Mutations in a helical minibinder against a DUF4878 domain

The target, from a DUF4878 domain-containing protein of a Solirubrobacterales bacterium: MFSSVDKAMADGDFAGACARFSSHQQATIVAGANRAGIKVTACAGALSTLIKRTGITRAQLAQTFGGGAAPKVQAVSVHGNQATVTYTTSTQGRKYTETDALVRESGQWKADRVVKRDPSG

The starting binder, 85 residues long: NEVIEEAEELIKFKKKLKLFLKGLMIILKDNPKKLTKKQKKILKKLLELAISLFNIVFNMGDDDDEKEFKEIKKELEEEEEEEEN

Predicted starting complex, target first:
Amino acid sequence: MFSSVDKAMADGDFAGACARFSSHQQATIVAGANRAGIKVTACAGALSTLIKRTGITRAQLAQTFGGGAAPKVQAVSVHGNQATVTYTTSTQGRKYTETDALVRESGQWKADRVVKRDPSG
Amino acid sequence: NEVIEEAEELIKFKKKLKLFLKGLMIILKDNPKKLTKKQKKILKKLLELAISLFNIVFNMGDDDDEKEFKEIKKELEEEEEEEEN
Repeated sequence: MFSSVDKAMADGDFAGACARFSSHQQATIVAGANRAGIKVTACAGALSTLIKRTGITRAQLAQTFGGGAAPKVQAVSVHGNQATVTYTTSTQGRKYTETDALVRESGQWKADRVVKRDPSG
Repeated sequence: NEVIEEAEELIKFKKKLKLFLKGLMIILKDNPKKLTKKQKKILKKLLELAISLFNIVFNMGDDDDEKEFKEIKKELEEEEEEEEN
């Protein structure tokens, strides 16, 4: 079963996928795309340009965003409309402990930024 | 717990987005034919966008995934230089 954000990516609804990032994160993505020479005014445009210009199909998107391993959240700290979460992730066989910041906007928790990331064994 | 469930969904999405960007860069690297000069310029811009998204979304200055993407970009730049005689 796809989550709402996974379904948005699989359906090519990049605005819906972007809505899961905070307004600050979306603005930063737009600025980064423009620095790379890709003129967009919205986060959805950055994702759309990347996907459409590479020729990735809807089936390939669905395969990428369908399923996957569940994360294990180790700790959560909530203060009003701000939260941090800590979880273990791995990259190329190495484990990392990552702390992300979330913000609540319009009644929904949004991904805002990585606070820190530490190697772990 | 509502915040934990929302956080888990967003963490899962970020992991999938990371894998998507990694997969996209691998597809670009593994093109079975040499690309035209024009196609390489477009792909170089797309790689810069992907690296920018990695830095912004994942804050990955020292991440092994970012190093892999930079290696792919470097290989494309070296191939482009060889064709610009």

The site spanned both helices and strands of the target. The binder's first helix ran from target Trp109, past Arg20, to a hydrophobic patch around Phe65. Its second helix lay against the target helices bearing Ile29 and Leu50. All structures and outcomes here were computed, so they reflect predictions about the interface and not measured affinities. Each design was made from the best one so far, called the baseline.

The first design was L24Q/L46I. Binder Leu24 had rested on target Leu50 and Thr54, and binder Leu46 on target Thr49, Leu50 and Arg53. My read of the prediction was probably no real difference, and the baseline stayed. Gln24 kept only target Thr54, and Ile46 only target Arg53, suggesting that some packing here was dispensable.

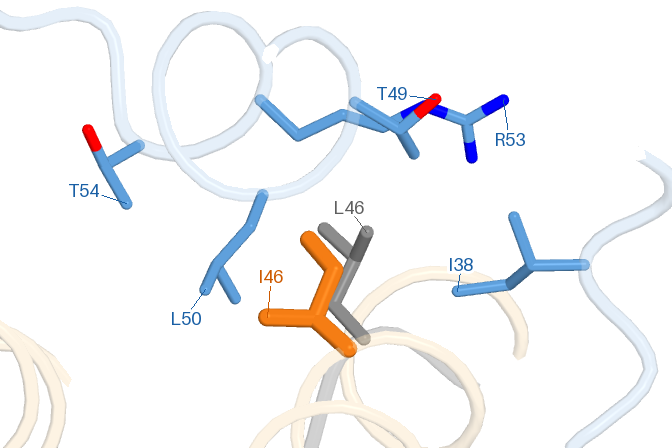
L46I, with the old side chain in gray, the new one in orange, and target residues including Leu50 and Arg53 in blue. Here and below, any dashes link polar atoms that lie close in one sampled model; the discussion ignores those that don't recur across predictions.

In I11V/L49I/D64T, binder Ile11 had contacted target Pro71 and Tyr87, Leu49 had sat among target Ala33, Ile38, Ala46 and Leu50, and Asp64 had only grazed the target. This binder was predicted to underperform the baseline. It could not be placed reliably on the target, so no contacts were available to explain why.

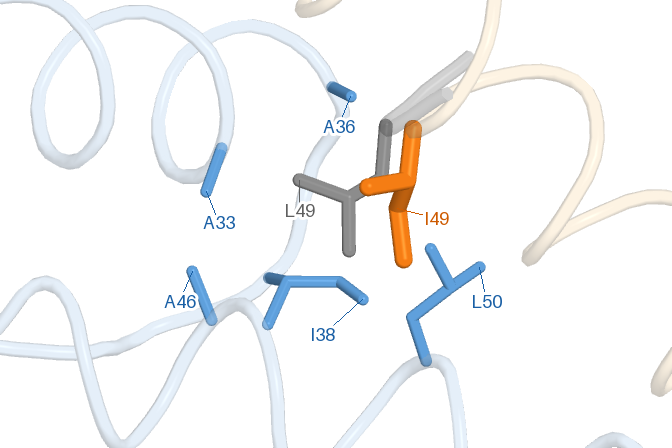
L49I among target Ala33, Ile38, Ala46 and Leu50.

E9D shortened a binder side chain that had leaned on target Ser3. It was worth a look because predicted binding hardly moved. Asp9 formed a salt bridge with target Arg20 and a hydrogen bond to the target Val5 backbone, but also approached target Asp6. Attraction and repulsion may have cancelled, and Glu9 was retained.

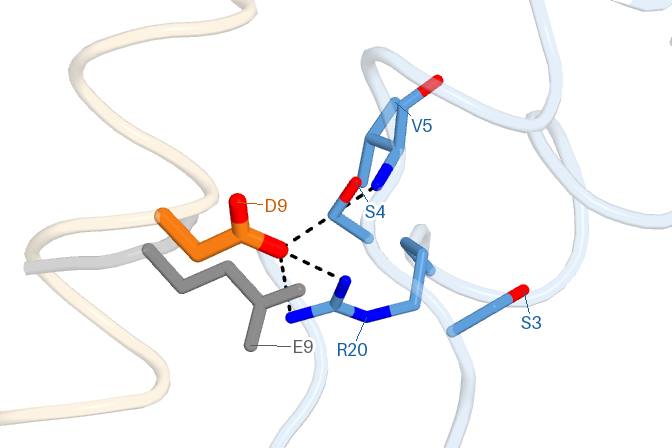
E9D beside target Ser3, Ser4, Val5 and Arg20.

In F20W/E48D/D62A, binder Phe20 had nestled among target Ile51, Ile56, Leu61, Thr64 and Phe65, Glu48 had touched target Ala36, and Asp62 had no stable partner. Against the target, the variant showed about the same computed affinity and was set aside. Trp20 retained only target Ile56, while Asp48 and Ala62 made no lasting contact. The contacts did not explain why this cost so little.

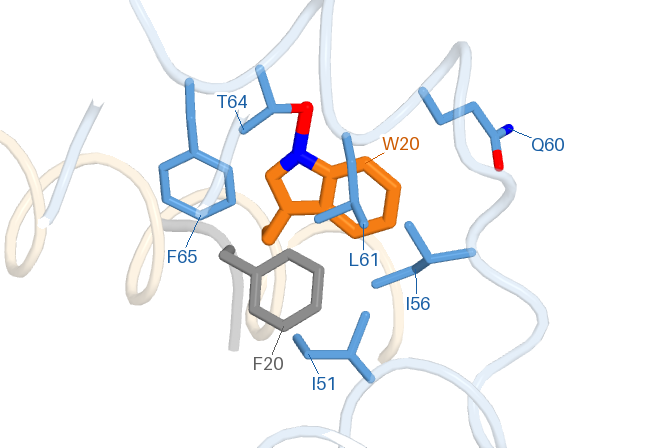
F20W with target Ile51, Ile56, Leu61 and Phe65.

L10I/F58A changed binder Leu10, which had lain against target Arg20, Lys110 and Ala111, and Phe58, which had brushed target Val114 and Arg117. The variant was expected to bind more tightly and became the baseline. Both new residues kept the same neighbours, and binder Lys12 gained target Gly68. A subtle change of fit was possible, but neither mutation could be credited alone.

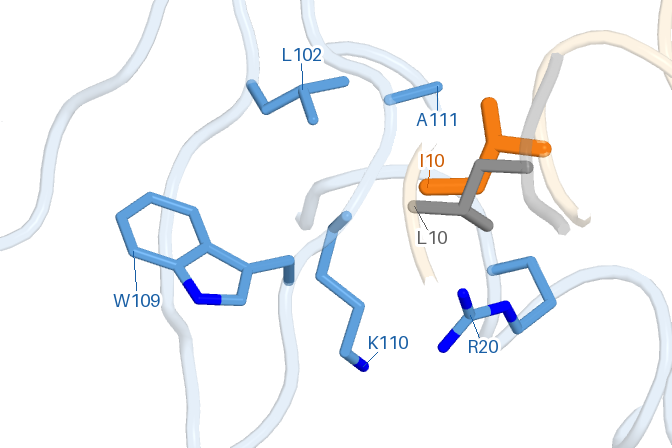
L10I against target Arg20, Lys110 and Ala111.

Next came E9H/I11L/L49V. Binder Glu9 now had a salt bridge to target Arg20, Ile11 lay on target Pro71 and Tyr87, and Leu49 on target Ala33, Ile38 and Ala46. I read the prediction as a probable loss in affinity. His9 traded the salt bridge for a hydrogen bond to target Asp6, Leu11 kept its partners, and Val49 reached only target Ile38. Lost charge pairing and thinner packing were both plausible causes.

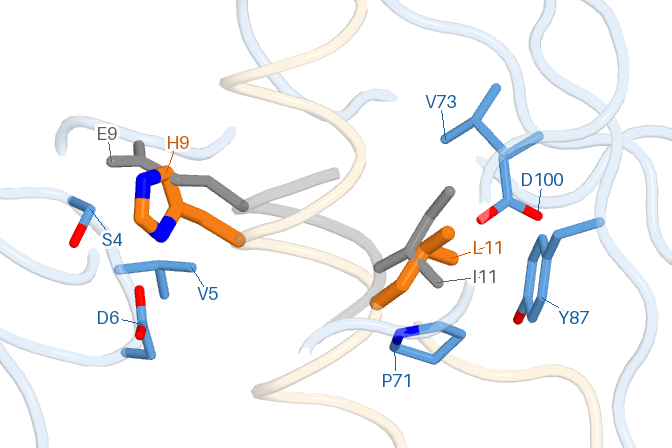
E9H and I11L near target Ser4, Asp6, Pro71 and Tyr87.

L46D/I56N replaced binder Leu46, on target Thr49, Leu50 and Arg53, and binder Ile56, on target Gln25, Thr28 and Ile29. The modelled binder fell short of the baseline, and no dependable pose emerged. Polar groups are costly to remove from water, which may have disfavoured this face of the second helix.

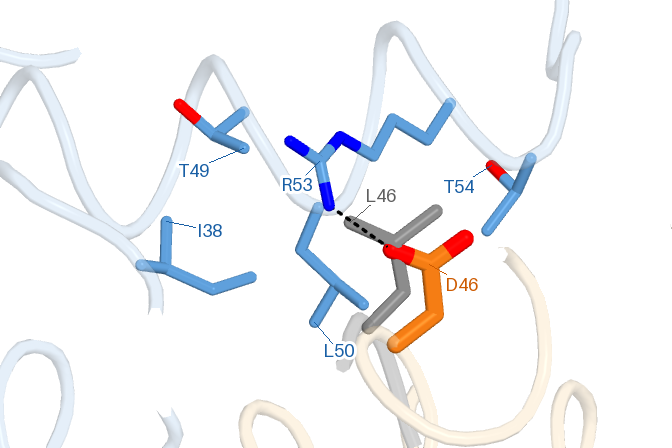
L46D beside target Thr49, Leu50 and Arg53.

In E2Y/F13N/F20I, binder Glu2 had skimmed target Gly107, Phe13 had sat among target Val5, Met9, Phe21 and Phe65, and Phe20 had covered the adjoining patch. The design was informative in that it impaired predicted binding. Tyr2 gained target Trp109, but Asn13 turned to target Arg20 and the Ala17 backbone, and Ile20 held only target Ile51. Stripping both rings from the hydrophobic surface probably outweighed the additions.

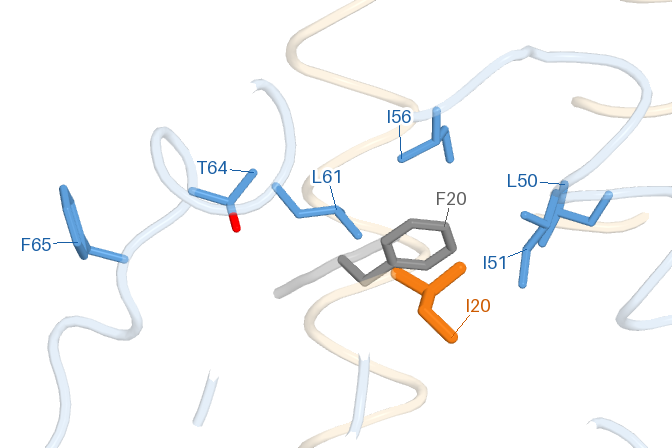
F20I among target Ile51, Ile56, Leu61 and Phe65.

D63P altered a residue at the start of the binder's third helix that had only just reached target Arg117. Assessed against the target, it gave a predicted gain in affinity and joined the baseline. Pro63 had no stable contact, but binder Asp62 now paired with target Arg117, and binder Lys45 met target Gly37. Proline may have stiffened the junction and positioned its neighbour.

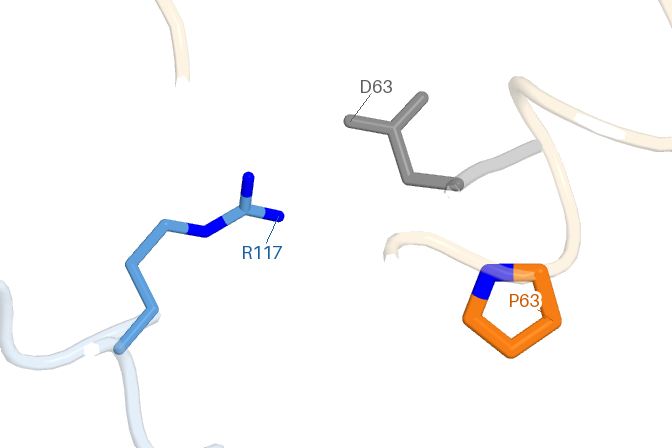
D63P near target Arg117.

E2R/K18E reversed the charges of two binder residues without steady target partners. One would expect this variant to bind about as tightly as the baseline, which stood. Arg2 remained free, Glu18 came near the like charge of target Glu98, and binder Lys15 picked up target Thr89. Water may have screened the repulsion.

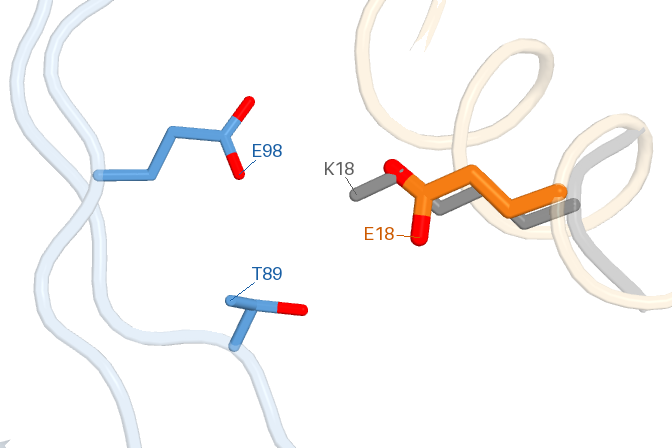
K18E near target Thr89 and Glu98.

In E6V/K22Y, binder Glu6 had hydrogen-bonded with target Arg20 and the Trp109 backbone, while Lys22 had scarcely met target Gln92. My reading of the model was probably a loss in affinity. Val6 lay against target Leu102 and Trp109 without either bond, and Tyr22 against target Thr91 and Gln92. The extra packing apparently did not replace the polar interactions.

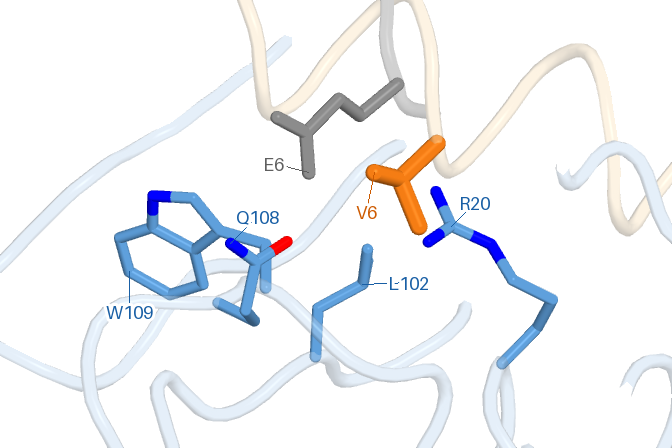
E6V beside target Arg20, Leu102 and Trp109.

L28W/D62Q changed binder Leu28, on target Thr54, and Asp62, paired with target Arg117. This binder was predicted to trail the baseline. Trp28 found no stable contact, Gln62 hydrogen-bonded to target Tyr96, and binder Val3 and Glu6 lost contacts far along the first helix. The bulky ring may have shifted that helix, though its effect was not isolated.

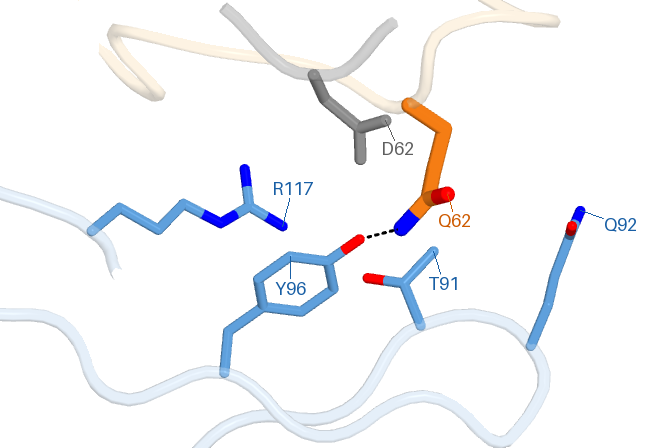
D62Q with target Thr91, Tyr96 and Arg117.

In K12A/L46K/D64Q, binder Lys12 had engaged target Gly68 and Ala70, Leu46 had covered target Leu50 and Arg53, and Asp64 had bridged to target Arg94. The computed result was a large loss in affinity, with no trustworthy pose. Placing lysine beside target Arg53 while removing polar links elsewhere was a possible cause.

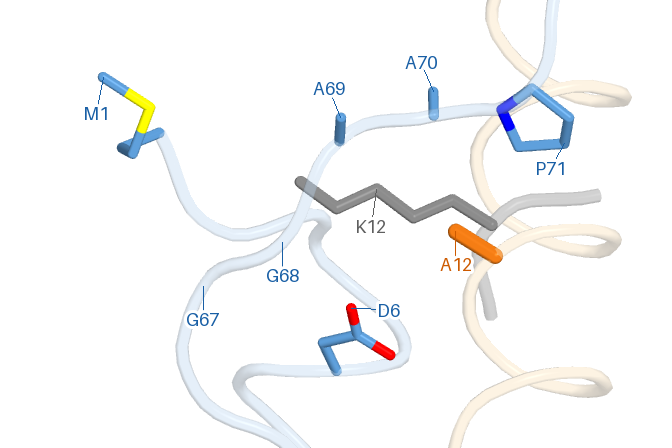
K12A near target Asp6, Gly68 and Ala70.

E6I/I56L replaced binder Glu6, bonded to target Arg20 and Trp109, and binder Ile56, on target Gln25, Thr28 and Ile29. The variant was expected to bind far more weakly than the baseline. Ile6 touched target Leu102 and Trp109 but lacked the hydrogen bonds, as valine had, and Leu56 lost target Gln25. Both polarity at the first position and shape at the second may have mattered.

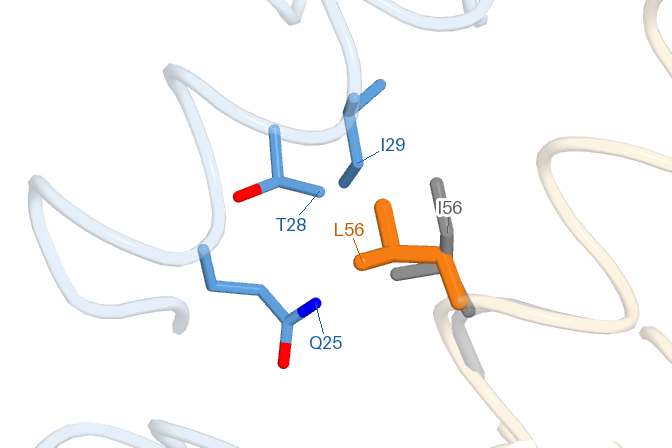
I56L against target Gln25, Thr28 and Ile29.

In E48M/N59Q/D62M, binder Glu48 had touched target Ala36, Asn59 had lain on target Val114 and Arg117, and Asp62 had paired with that arginine. I read this prediction as a probable gain in affinity, and all three were carried forward. Met48 stayed on target Ala36, Gln59 hydrogen-bonded to the target Val114 backbone, and binder Phe69 reached target Arg35 and Ala36. Met62 merely grazed target Gln92, so the old salt bridge appeared dispensable.

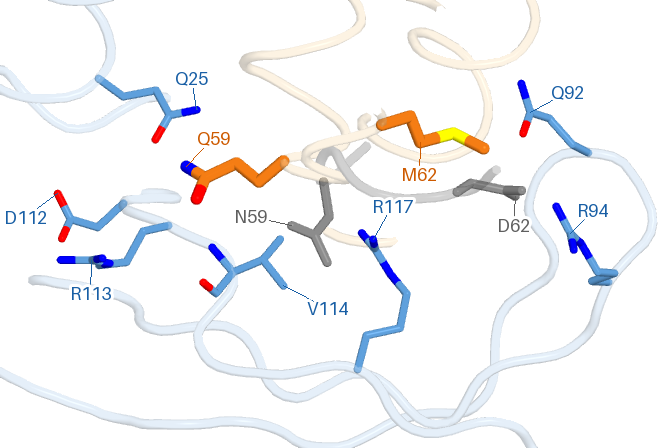
N59Q and D62M near target Gln92, Arg113, Val114 and Arg117.

E6D/M60G shortened binder Glu6, by then salt-bridged to target Arg20 and bonded to the Trp109 backbone, and Met60, which had rested on target Thr91. This binder was predicted to outbind the baseline and replaced it. Asp6 kept both interactions and added packing against target Arg20, while Gly60 hardly touched the target. A snugger acid or a freer loop could have been responsible.

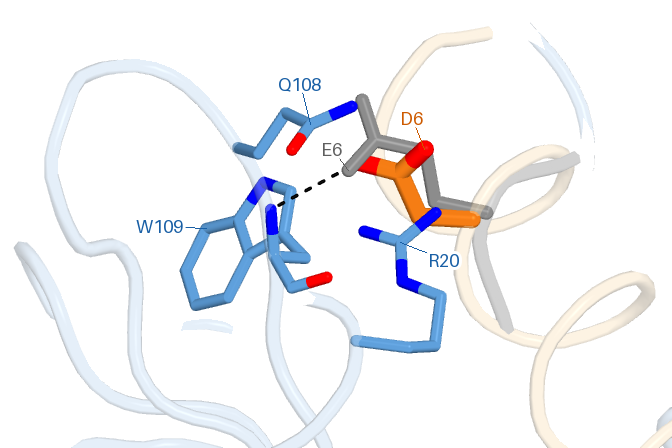
E6D beside target Arg20, Gln108 and Trp109.

M48G removed a binder side chain that had lain on target Ala36. It deserved attention because it sharply impaired predicted binding. Gly48 barely reached that alanine, and binder Phe20 lost target Leu61 and Thr64. Since Asp48 had earlier been tolerated without steady contact, glycine's tendency to destabilize helices seemed a likelier cause than lost packing alone.

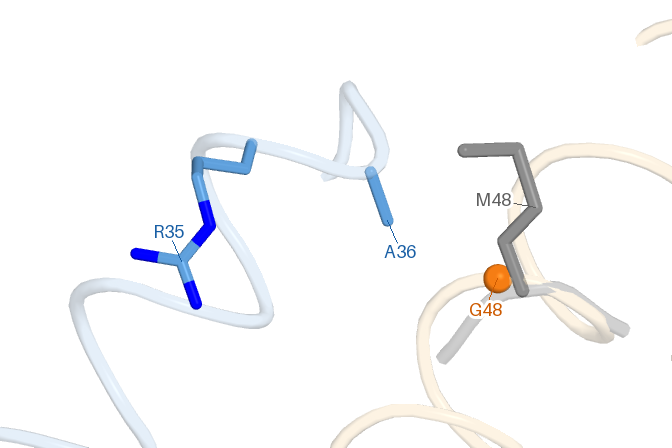
M48G next to target Arg35 and Ala36.

In V3P/I4K, binder Val3 had contacted target Val76, Val78 and Trp109, and Ile4 had brushed target Val76. One would expect the variant to bind about as tightly as the baseline, and it was not adopted. Pro3 kept the same partners, while Lys4 had none that lasted. Proline was probably tolerated because it sat in the helix's first turn.

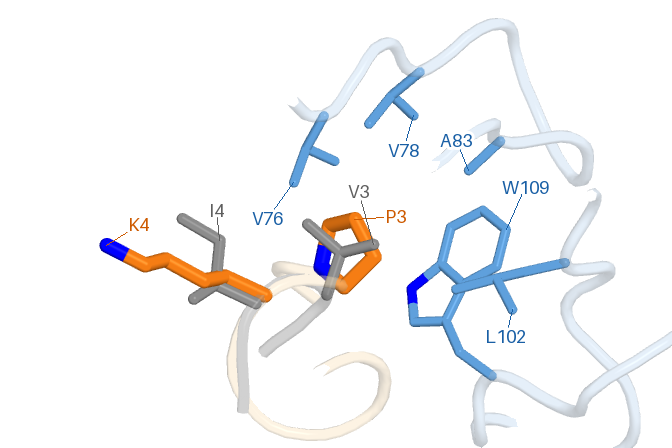
V3P and I4K near target Val76, Val78 and Trp109.

The best design overall carried E6D/L10I/E48M/F58A/N59Q/M60G/D62M/D63P. It was predicted to be far better than the start, with a confidently modelled interface. Its sequence: NEVIEDAEEIIKFKKKLKLFLKGLMIILKDNPKKLTKKQKKILKKLLMLAISLFNIVAQGGMPDDEKEFKEIKKELEEEEEEEEN

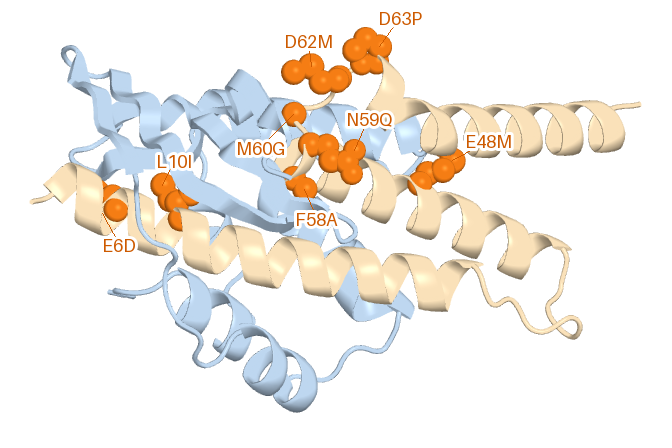
The final complex, with the target pale blue, the binder pale orange and side chains differing from the start as orange spheres.

Taken together, the predictions favored a first helix with large hydrophobic residues at binder positions 13 and 20, around target Phe65, and isoleucines at 10 and 11. They favored acids at 6 and 9 near target Arg20, with position 6 also bonding to the target Trp109 backbone. In the best model, binder Lys12 and Lys16 paired with target Asp6, and binder Lys14 with target Glu98 and Asp100, although Lys14 and Lys16 were never varied.

On the binder's second helix, the predictions favored an aliphatic residue at 46, leucine at 49, isoleucine at 56 and a helix former such as methionine at 48, followed by proline at 63 to open the third helix. They disfavored glycine at 48, and designs carrying a charge at 46, a branched hydrophobic residue at 6 or tryptophan at 28. Among the gains and losses, only D63P and M48G were tested alone, so the other preferences remained inferences from combined mutations.